# Side-chain swaps in a nanobody directed at a Pseudomonas I78 family protein

The target was a peptidase inhibitor I78 family protein from Pseudomonas, possibly a single domain of it. All structures were computed rather than measured, so every effect on binding is a prediction.

Target sequence: MSIDLQQHLDTAKQYVGQQYSEELRAELANKTGLAVRPRGIGYIMTRDYNPARINLLVENEIITHVTMGN

Starting nanobody (VHH): QVQLQESGGGLVQAGGSLRLSCTTSGLLSNISDISWFRQAPGEEREFVGAIEWSGGGTDYADSVKGRFTISRDNAKNTFYLQMNSLKTEDTAVYYCAALRPRGGSPYRASVYWGQGTQVTVSS

Co-folded model of the target and the binder:
């Protein structure tokens, strides 16, 4: 993982514990310049390949974990 | 509304294989994904994998990648979960679900569940 991507992942980790919303997703996308999507029950799953995408894992409306890539 | 019925669950020894089926019927328009989830006693439902309704792209939880495969038989509106190299920790009730996008939200979906089918993996 490049230094720039690691910095963006570290930025995204600051969102863990917050309630997921579209506004928060868009804010993080704007700060990092990367695609951001939620994952979890009640969220659409896609199979496009994007190694620089930030995934916000959401449980009971709360962001619990962040990952990068597909 | 869309309806889902799972089948194919049963008792299998560790290292074995099992194929689950999910037959879809009713209102099938605007479904984005068919997804598989599982739930062991006392635990929350866990994502297993998903297949796009159109285009057939798949995604899997890390715990099952390389062992489980989702496919579709378009002629029957039936989706399959092929489970290979089964482990005792794969024991759970397996559910299929259809996801239909909700208006006004680019990522949220309404989720429609099947009844579930029990998979038991013995050592």
């Amino acid at each position: 993982m490049s230094i720039d991507l690691q910095q963006h992942l570290d930025t995204a980790k600051q969102y863990v514990g917050q309630q997921y919303s579209e506004e928060l997703r868009a804010e993080l996308a704007n700060k990092t310049g990367l695609a951001v999507r939620p994952r979890g029950i009640g969220y659409i799953m896609t199979r496009d390949y994007n190694p620089a995408r930030i995934n916000l894992l959401v449980e009971n409306e709360i962001i619990t974990h962040v990952t990068m890539g597909n | 509304q869309v309806q889902l019925q799972e089948s194919g669950g049963g008792l299998v020894q560790a290292g074995g294989s099992l194929r689950l089926s999910c037959t879809t019927s009713g209102l099938l328009s605007n479904i984005s994904d068919i997804s598989w989830f599982r739930q062991a006693p006392g635990e929350e439902r866990e994502f297993v994998g998903a297949i796009e309704w159109s285009g057939g792209g798949t995604d899997y939880a890390d715990s099952v990648k390389g062992r489980f495969t989702i496919s579709r038989d378009n002629a029957k509106n039936t989706f399959y979960l092929q489970m290979n190299s089964l482990k005792t920790e794969d024991t759970a009730v397996y559910y299929c679900a259809a996801l239909r996008p909700r208006g006004g939200s680019p990522y949220r979906a309404s989720v429609y569940w099947g009844q579930g089918t029990q998979v038991t993996v013995s050592s």

Residues are numbered sequentially along each chain, without an antibody numbering scheme.

The starting design sat against the target loop running from Ile41 to Tyr49. In binder CDR3, Tyr107 and Ala109 made backbone hydrogen bonds with target Ile44 and Gly42, while Arg108 engaged target Tyr43 and Glu61. Binder Asp33 hydrogen-bonded to the backbone of target Met45, and binder Asp59 formed a salt bridge with target Arg39. The framework residues Phe37 and Phe47 rested on target Ile41 and Met45, respectively.

Each variant was built from, and compared with, the best design so far, called the incumbent. All swaps were in the binder.

## CDR3 beside target Ile44 and Glu22

The first variant had valine in place of Pro101, a CDR3 residue that lay against target Ile44. The predicted effect was strongly negative, and the starting design remained the incumbent. No reliable pose was obtained. Valine is also hydrophobic, so the loss may reflect the proline ring's role in shaping the loop.

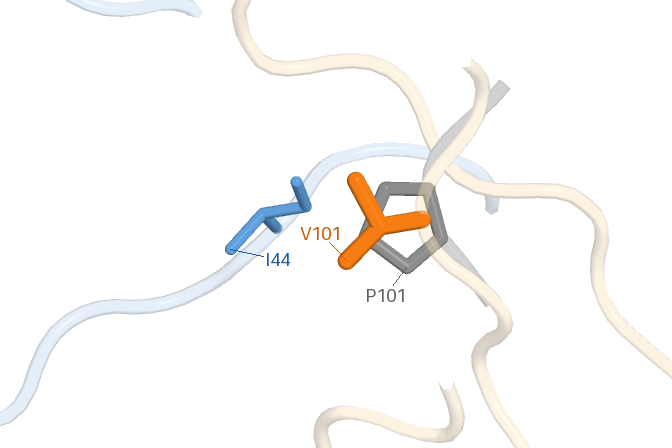
Valine in place of Pro101 near target Ile44, with the old side chain gray, the new one orange and target residues blue. Only one of the repeated predictions is pictured each time, with dashes for its possible hydrogen bonds; some don't hold up in repeat predictions, and the text doesn't count them.

Glycine was then put in place of Ser105, which had no persistent contact with the target. The modelled interface improved, and this variant became the incumbent. Gly105 only grazed target Glu22, but binder Ala109 now leaned on target Ile44, while the Asp59 salt bridge to target Arg39 disappeared. Glycine tolerates backbone angles that serine disfavors, which may have helped CDR3 settle.

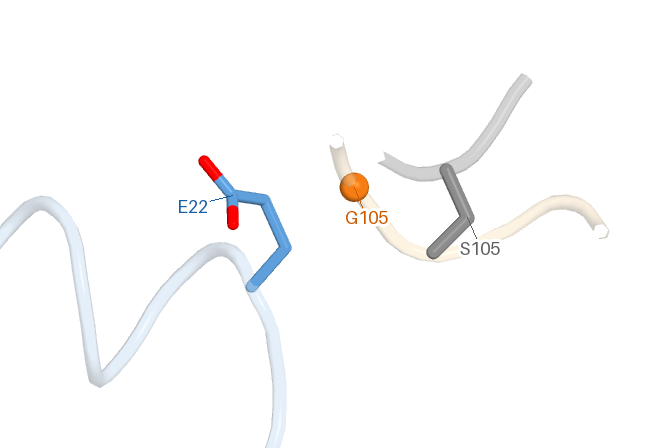
Glycine in place of Ser105, with target Glu22.

## CDR1, CDR2 and CDR3 along the target loop

The next variant combined leucine in place of Ser32 with aspartate in place of Ser110. Ser32, in CDR1, had brushed target Ile44, and Ser110, in CDR3, had made no lasting contact. The predicted loss was large, and the pair was discarded. The model could not place the binder with confidence, leaving it unclear whether the added bulk or the added charge was responsible.

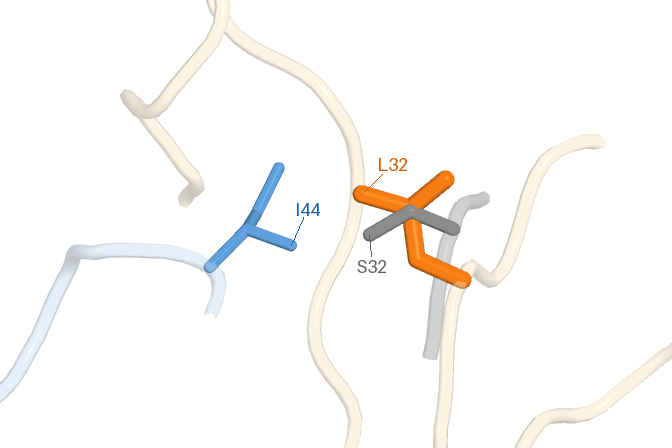
Leucine in place of Ser32, with target Ile44.

Glycine in place of Asn30 was tested with tryptophan in place of Gly57. Asn30, in CDR1, had no stable contact, and Gly57, in CDR2, only skimmed target Arg47. This variant was far superior by the score, and both swaps were carried forward. Trp57 lay across target Met45, Arg47 and Asp48 and hydrogen-bonded to the backbone of Thr46, whereas Gly30 remained out of contact. Binder Ser32 gained a backbone hydrogen bond to target Arg47, and Asp33 nestled against target Ile44 and Met45, although Phe47, Pro101 and Ala109 lost their packing. The broad indole ring plausibly covered surface that glycine had left bare, but the two swaps were not separated.

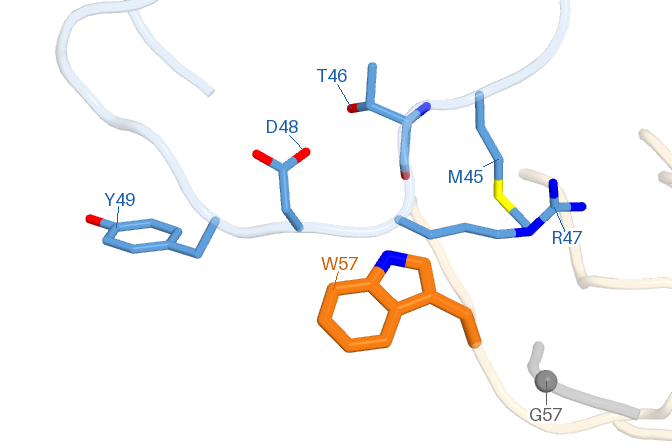
Tryptophan in place of Gly57, with target Met45, Thr46, Arg47, Asp48 and Tyr49.

Isoleucine in place of Ser32 came with histidine in place of Arg108. Ser32 had its backbone bond to target Arg47, while Arg108 packed against and hydrogen-bonded to target Tyr43 and formed a salt bridge with Glu61. The modelled interface deteriorated sharply, and the incumbent stood. Ile32 kept the backbone bond and touched target Ile44, which Asp33 no longer did. His108 retained only the Tyr43 packing, probably because histidine is shorter and mostly uncharged.

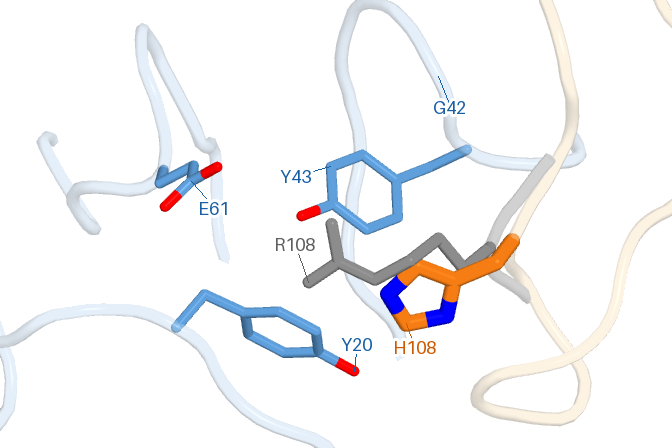
Histidine in place of Arg108, with target Tyr20, Gly42, Tyr43 and Glu61.

Another variant carried isoleucine in place of Tyr107 and tyrosine in place of Arg108. Tyr107 had packed against target Arg25, Arg37 and Pro38 and bonded to Ile44 through its backbone, while Arg108 had held Tyr43 and Glu61. The pair was predicted to impair binding severely and was rejected. No dependable pose emerged. Losing both the long aromatic side chain and the charge facing Glu61 may have removed much of what anchored CDR3.

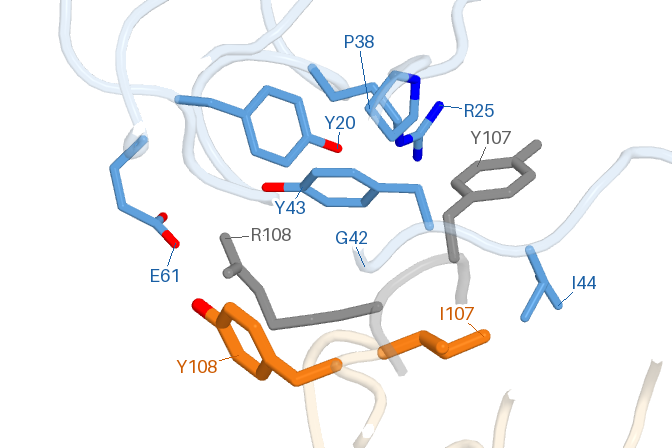
Isoleucine in place of Tyr107 and tyrosine in place of Arg108, laid onto the earlier design's pose, with target Tyr20, Arg25, Pro38, Gly42, Tyr43, Ile44 and Glu61.

Methionine in place of Leu99 was paired with threonine in place of Pro106. These CDR3 residues had rested on target Ile44 and Glu22, respectively. A large predicted loss left the incumbent unchanged. Met99 only grazed target Gly42, and Thr106 made no consistent contact. Binder Pro101 and Tyr107 gained packing on target Ile44, but Ser32 and Asp33 lost their hydrogen bonds to the target loop. This suggests that changes in CDR3 disturbed the seating of CDR1.

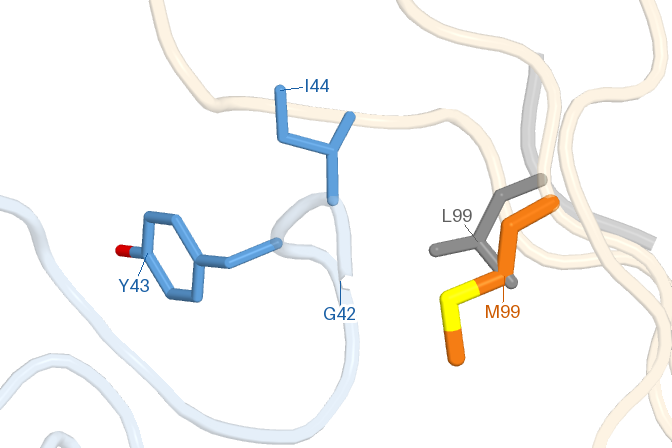
Methionine in place of Leu99, with target Gly42, Tyr43 and Ile44.

Two isomer swaps followed, leucine in place of Ile51 and isoleucine in place of Leu99. Ile51, in CDR2, had lightly touched target Met45, and Leu99 had lain against target Ile44. The variant was far inferior by the score and was set aside. Its pose was uncertain. Size and hydrophobicity were preserved, so side-chain branching may matter at one or both positions.

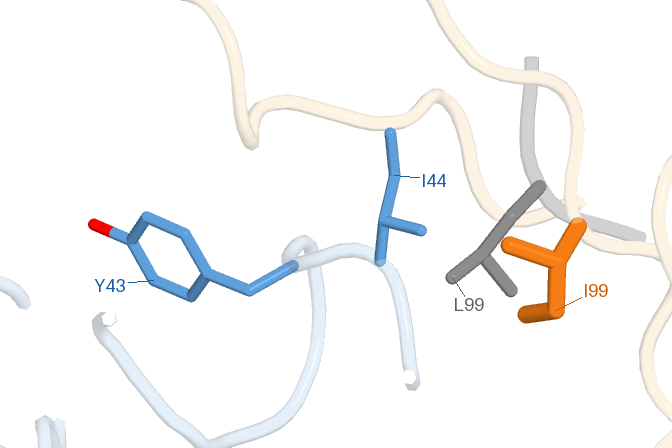
Isoleucine in place of Leu99, with target Tyr43 and Ile44.

Asparagine in place of Ser32 was combined with serine in place of Tyr107. Ser32 had supplied the backbone bond to target Arg47, and Tyr107 the contacts with Arg25, Arg37, Pro38 and Ile44. The predicted effect was strongly negative, and neither swap was kept. The model found no convincing placement. Serine is probably too small to cover the tyrosine's site, although the CDR1 swap may also have contributed.

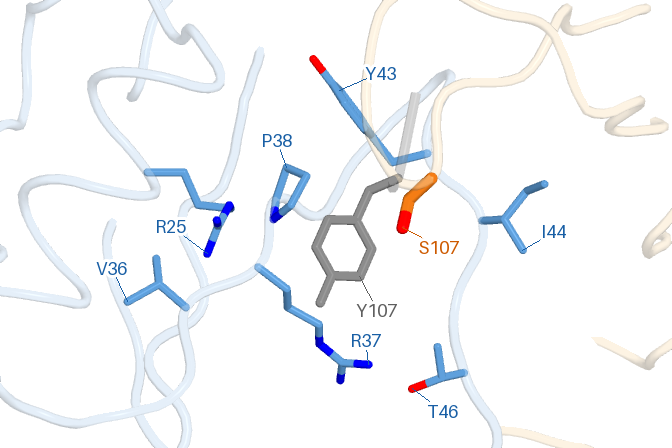
Serine in place of Tyr107, with target Arg25, Val36, Arg37, Pro38, Tyr43, Ile44 and Thr46.

## Around target Arg47 and the Glu22–Glu23 helix

Threonine in place of Glu52 was introduced with arginine in place of Gly104. Glu52, in CDR2, had packed against target Arg47 and formed a salt bridge with it, while Gly104, in CDR3, had skimmed target Glu22. The pair was predicted to improve binding, giving a new incumbent. Thr52 packed against target Met45 and Arg47, and Arg104 formed a salt bridge with target Glu23. Binder Asp33 lost a salt bridge to target Arg47, and Pro106 eased off Glu22. A positive charge by the acidic helix and a compact side chain by Met45 could each have helped.

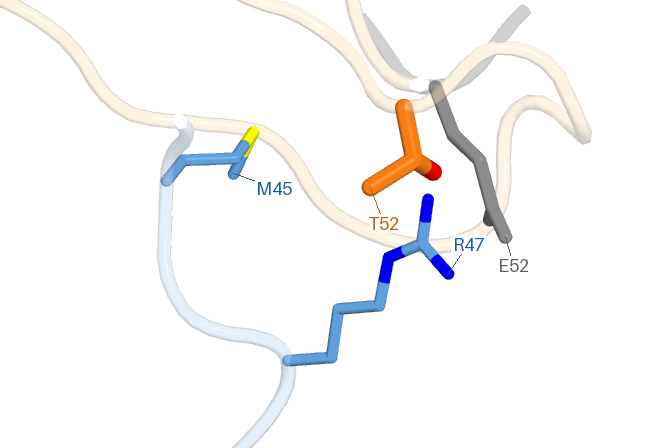
Threonine in place of Glu52, with target Met45 and Arg47.

Glycine in place of Ser32 was then tested with methionine in place of Arg104. In this incumbent, Ser32 bonded to target Arg47 through both backbone and side chain, and Arg104 paired with Glu23. The modelled interface deteriorated, so the incumbent was retained. Gly32 kept only the backbone bond, and Met104 had no regular partner. Several contacts appeared elsewhere, including the Asp33 salt bridge to target Arg47, but they apparently did not make up for the missing hydroxyl and charge.

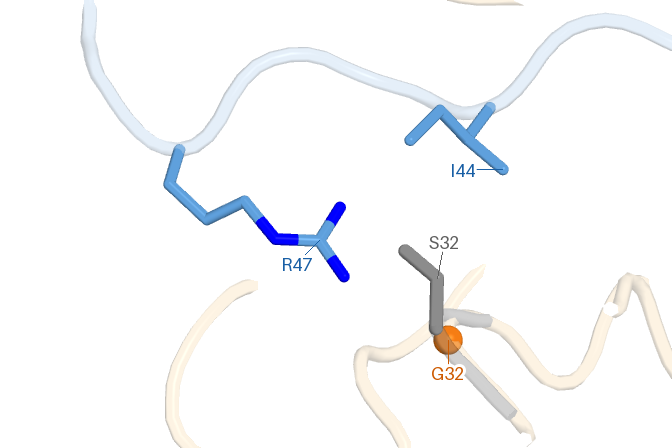
Glycine in place of Ser32, with target Ile44 and Arg47.

## Target Tyr43 to Asp48

The next variant had threonine in place of Ala50 and lysine in place of Arg108. Ala50, in CDR2, had brushed target Met45, and Arg108 had engaged Tyr43 and Glu61. The predicted loss was large, and both swaps were dropped. Thr50 still only brushed Met45. Lys108 kept the salt bridge and the packing but not the hydrogen bond to Tyr43. Binder Phe47 and Trp57 gained packing on target Met45, while Asp33 lost its hold on Ile44 and Met45. Lysine may be a poor substitute for arginine's flat guanidinium group, or threonine may have crowded Asp33.

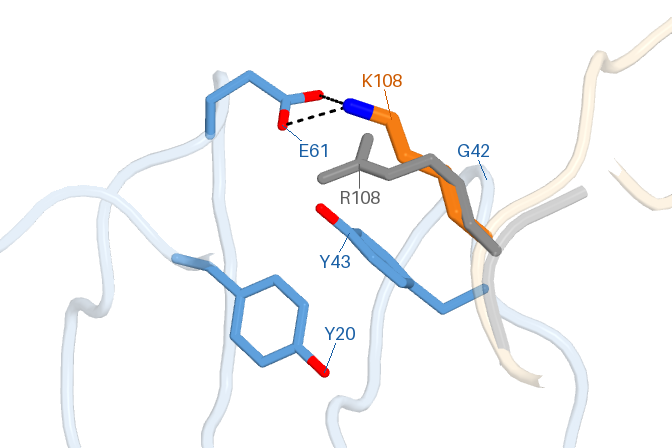
Lysine in place of Arg108, with target Tyr20, Gly42, Tyr43 and Glu61.

Tyrosine in place of Pro106 accompanied valine in place of Tyr107. Pro106 had lightly touched target Glu22, Arg25 and Ile44, and Tyr107 had held its usual site by Arg25, Arg37 and Pro38. This variant was far inferior by the score and was not pursued. Val107 kept the backbone bond to target Ile44 and packed against it, but lost the ring's contacts. Tyr106 merely grazed Glu22, so an aromatic group one position earlier did not appear to compensate.

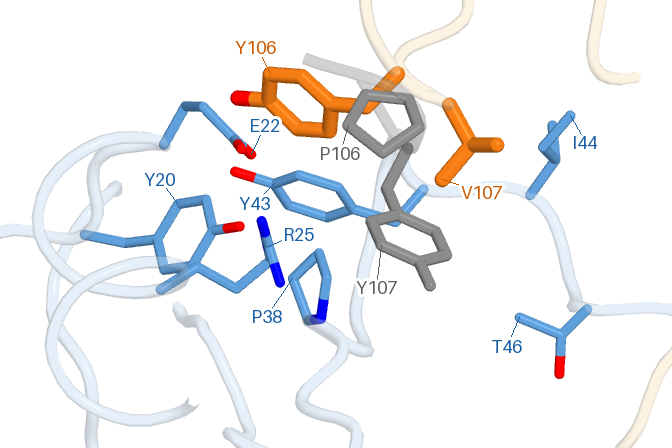
Valine in place of Tyr107 and tyrosine in place of Pro106, with target Tyr20, Glu22, Arg25, Pro38, Tyr43, Ile44 and Thr46.

Valine in place of Ser32 was paired with glycine in place of Trp57. Ser32 had hydrogen-bonded to target Arg47, and Trp57 had covered Arg47 and Asp48. The modelled interface deteriorated greatly, and the incumbent held. Val32 touched target Ile44 but no longer bonded to Arg47, and Gly57 had no sustained contact. Binder Thr52 also came away from target Met45, and Asp33 from Ile44. Both swaps removed contacts with Arg47, so either could have contributed.

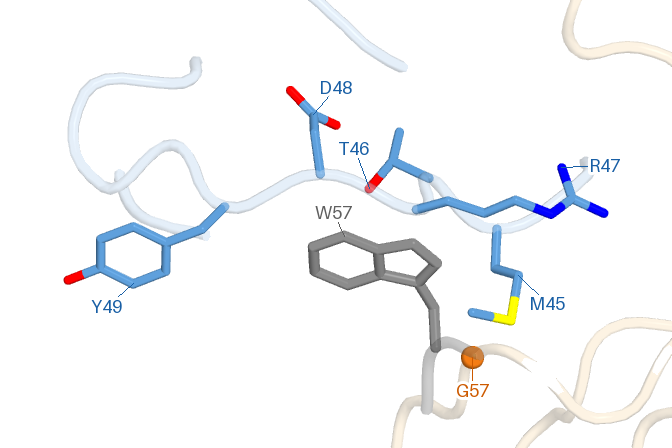
Glycine in place of Trp57, with target Met45, Thr46, Arg47, Asp48 and Tyr49.

Phenylalanine alone was put in place of Asp33, which packed against target Ile44 and Met45 and hydrogen-bonded to the Met45 backbone. The swap was predicted to impair binding severely and was rejected. No trustworthy pose resulted. Despite its hydrophobic neighbors, this position probably needs a small hydrogen-bond acceptor, a role that a bulky phenyl ring cannot fill.

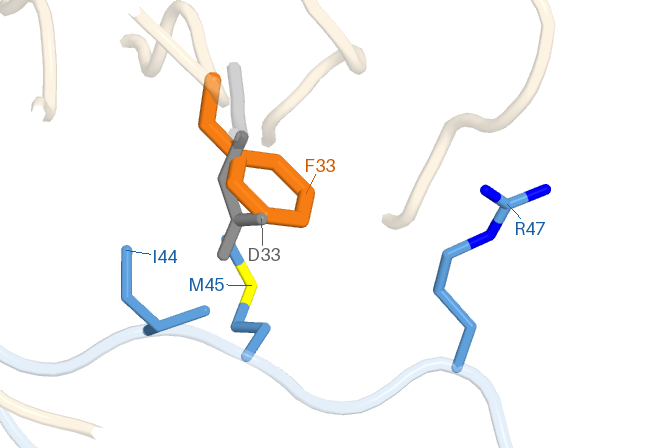
Phenylalanine in place of Asp33, with target Ile44, Met45 and Arg47.

Asparagine in place of Ser32, the hydrogen-bond partner of target Arg47, was also tested on its own. The predicted effect was negative, and serine stayed. Asn32 rested on target Ile44 without bonding to Arg47, and binder Asp59 lost a salt bridge to target Arg37. Polarity alone seemed insufficient, suggesting that serine's short hydroxyl side chain had the more suitable geometry.

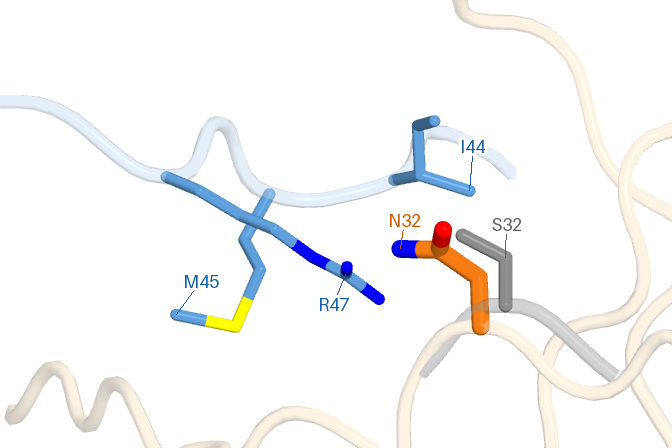
Asparagine in place of Ser32, with target Ile44, Met45 and Arg47.

## The resulting design

The best design overall carried glycine in place of Asn30 and Ser105, threonine in place of Glu52, tryptophan in place of Gly57 and arginine in place of Gly104. It was far superior to the start by the score, and its interface was predicted with confidence.

Final nanobody: QVQLQESGGGLVQAGGSLRLSCTTSGLLSGISDISWFRQAPGEEREFVGAITWSGGWTDYADSVKGRFTISRDNAKNTFYLQMNSLKTEDTAVYYCAALRPRGRGPYRASVYWGQGTQVTVSS

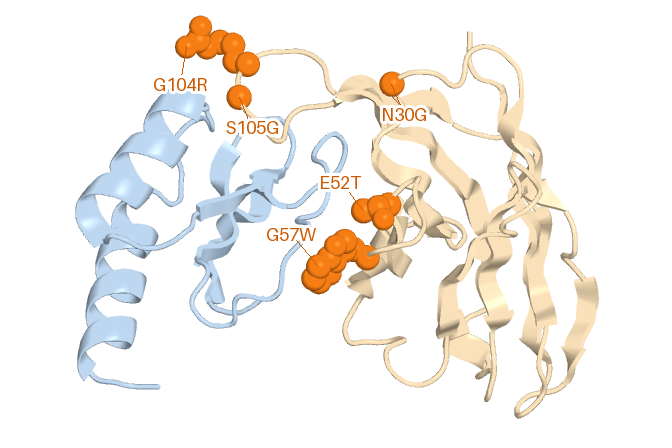
The whole final complex, with the target pale blue, the binder pale orange and side chains that differ from the start as orange spheres.

## What the target wants from a binder

The predictions favored a binder that followed the target's Ile41–Tyr49 loop, hydrogen-bonding to its backbone and covering its side chains. In CDR3, this meant a large aromatic residue at 107 against target Arg25, Arg37 and Pro38, arginine at 108 for Tyr43 and Glu61, and leucine at 99 against Ile44. The backbones of 107 and 109 paired with the loop, and flexible glycine was preferred at 105.

In CDR1, the models favored small polar residues, with serine at 32 for target Arg47 and aspartate at 33 for the Met45 backbone. Compact Thr52 and broad Trp57 in CDR2 covered more of this stretch, and framework Phe37 and Trp113 covered target Ile41. Binder Arg104 met target Glu23, and binder Asp59 met target Arg37 and Arg39. Binder Glu44 remained near the like-charged target Glu59, a possible repulsion that no swap tested directly.

Single swaps argued against phenylalanine at 33, asparagine at 32 and valine at 101, even though Pro101 was not among the final contacts. Paired swaps, which gave less specific evidence, argued against hydrophobic residues at 32, shrinking Tyr107 or Trp57, neutralizing Arg104, and even conservative replacements of Leu99 or Arg108.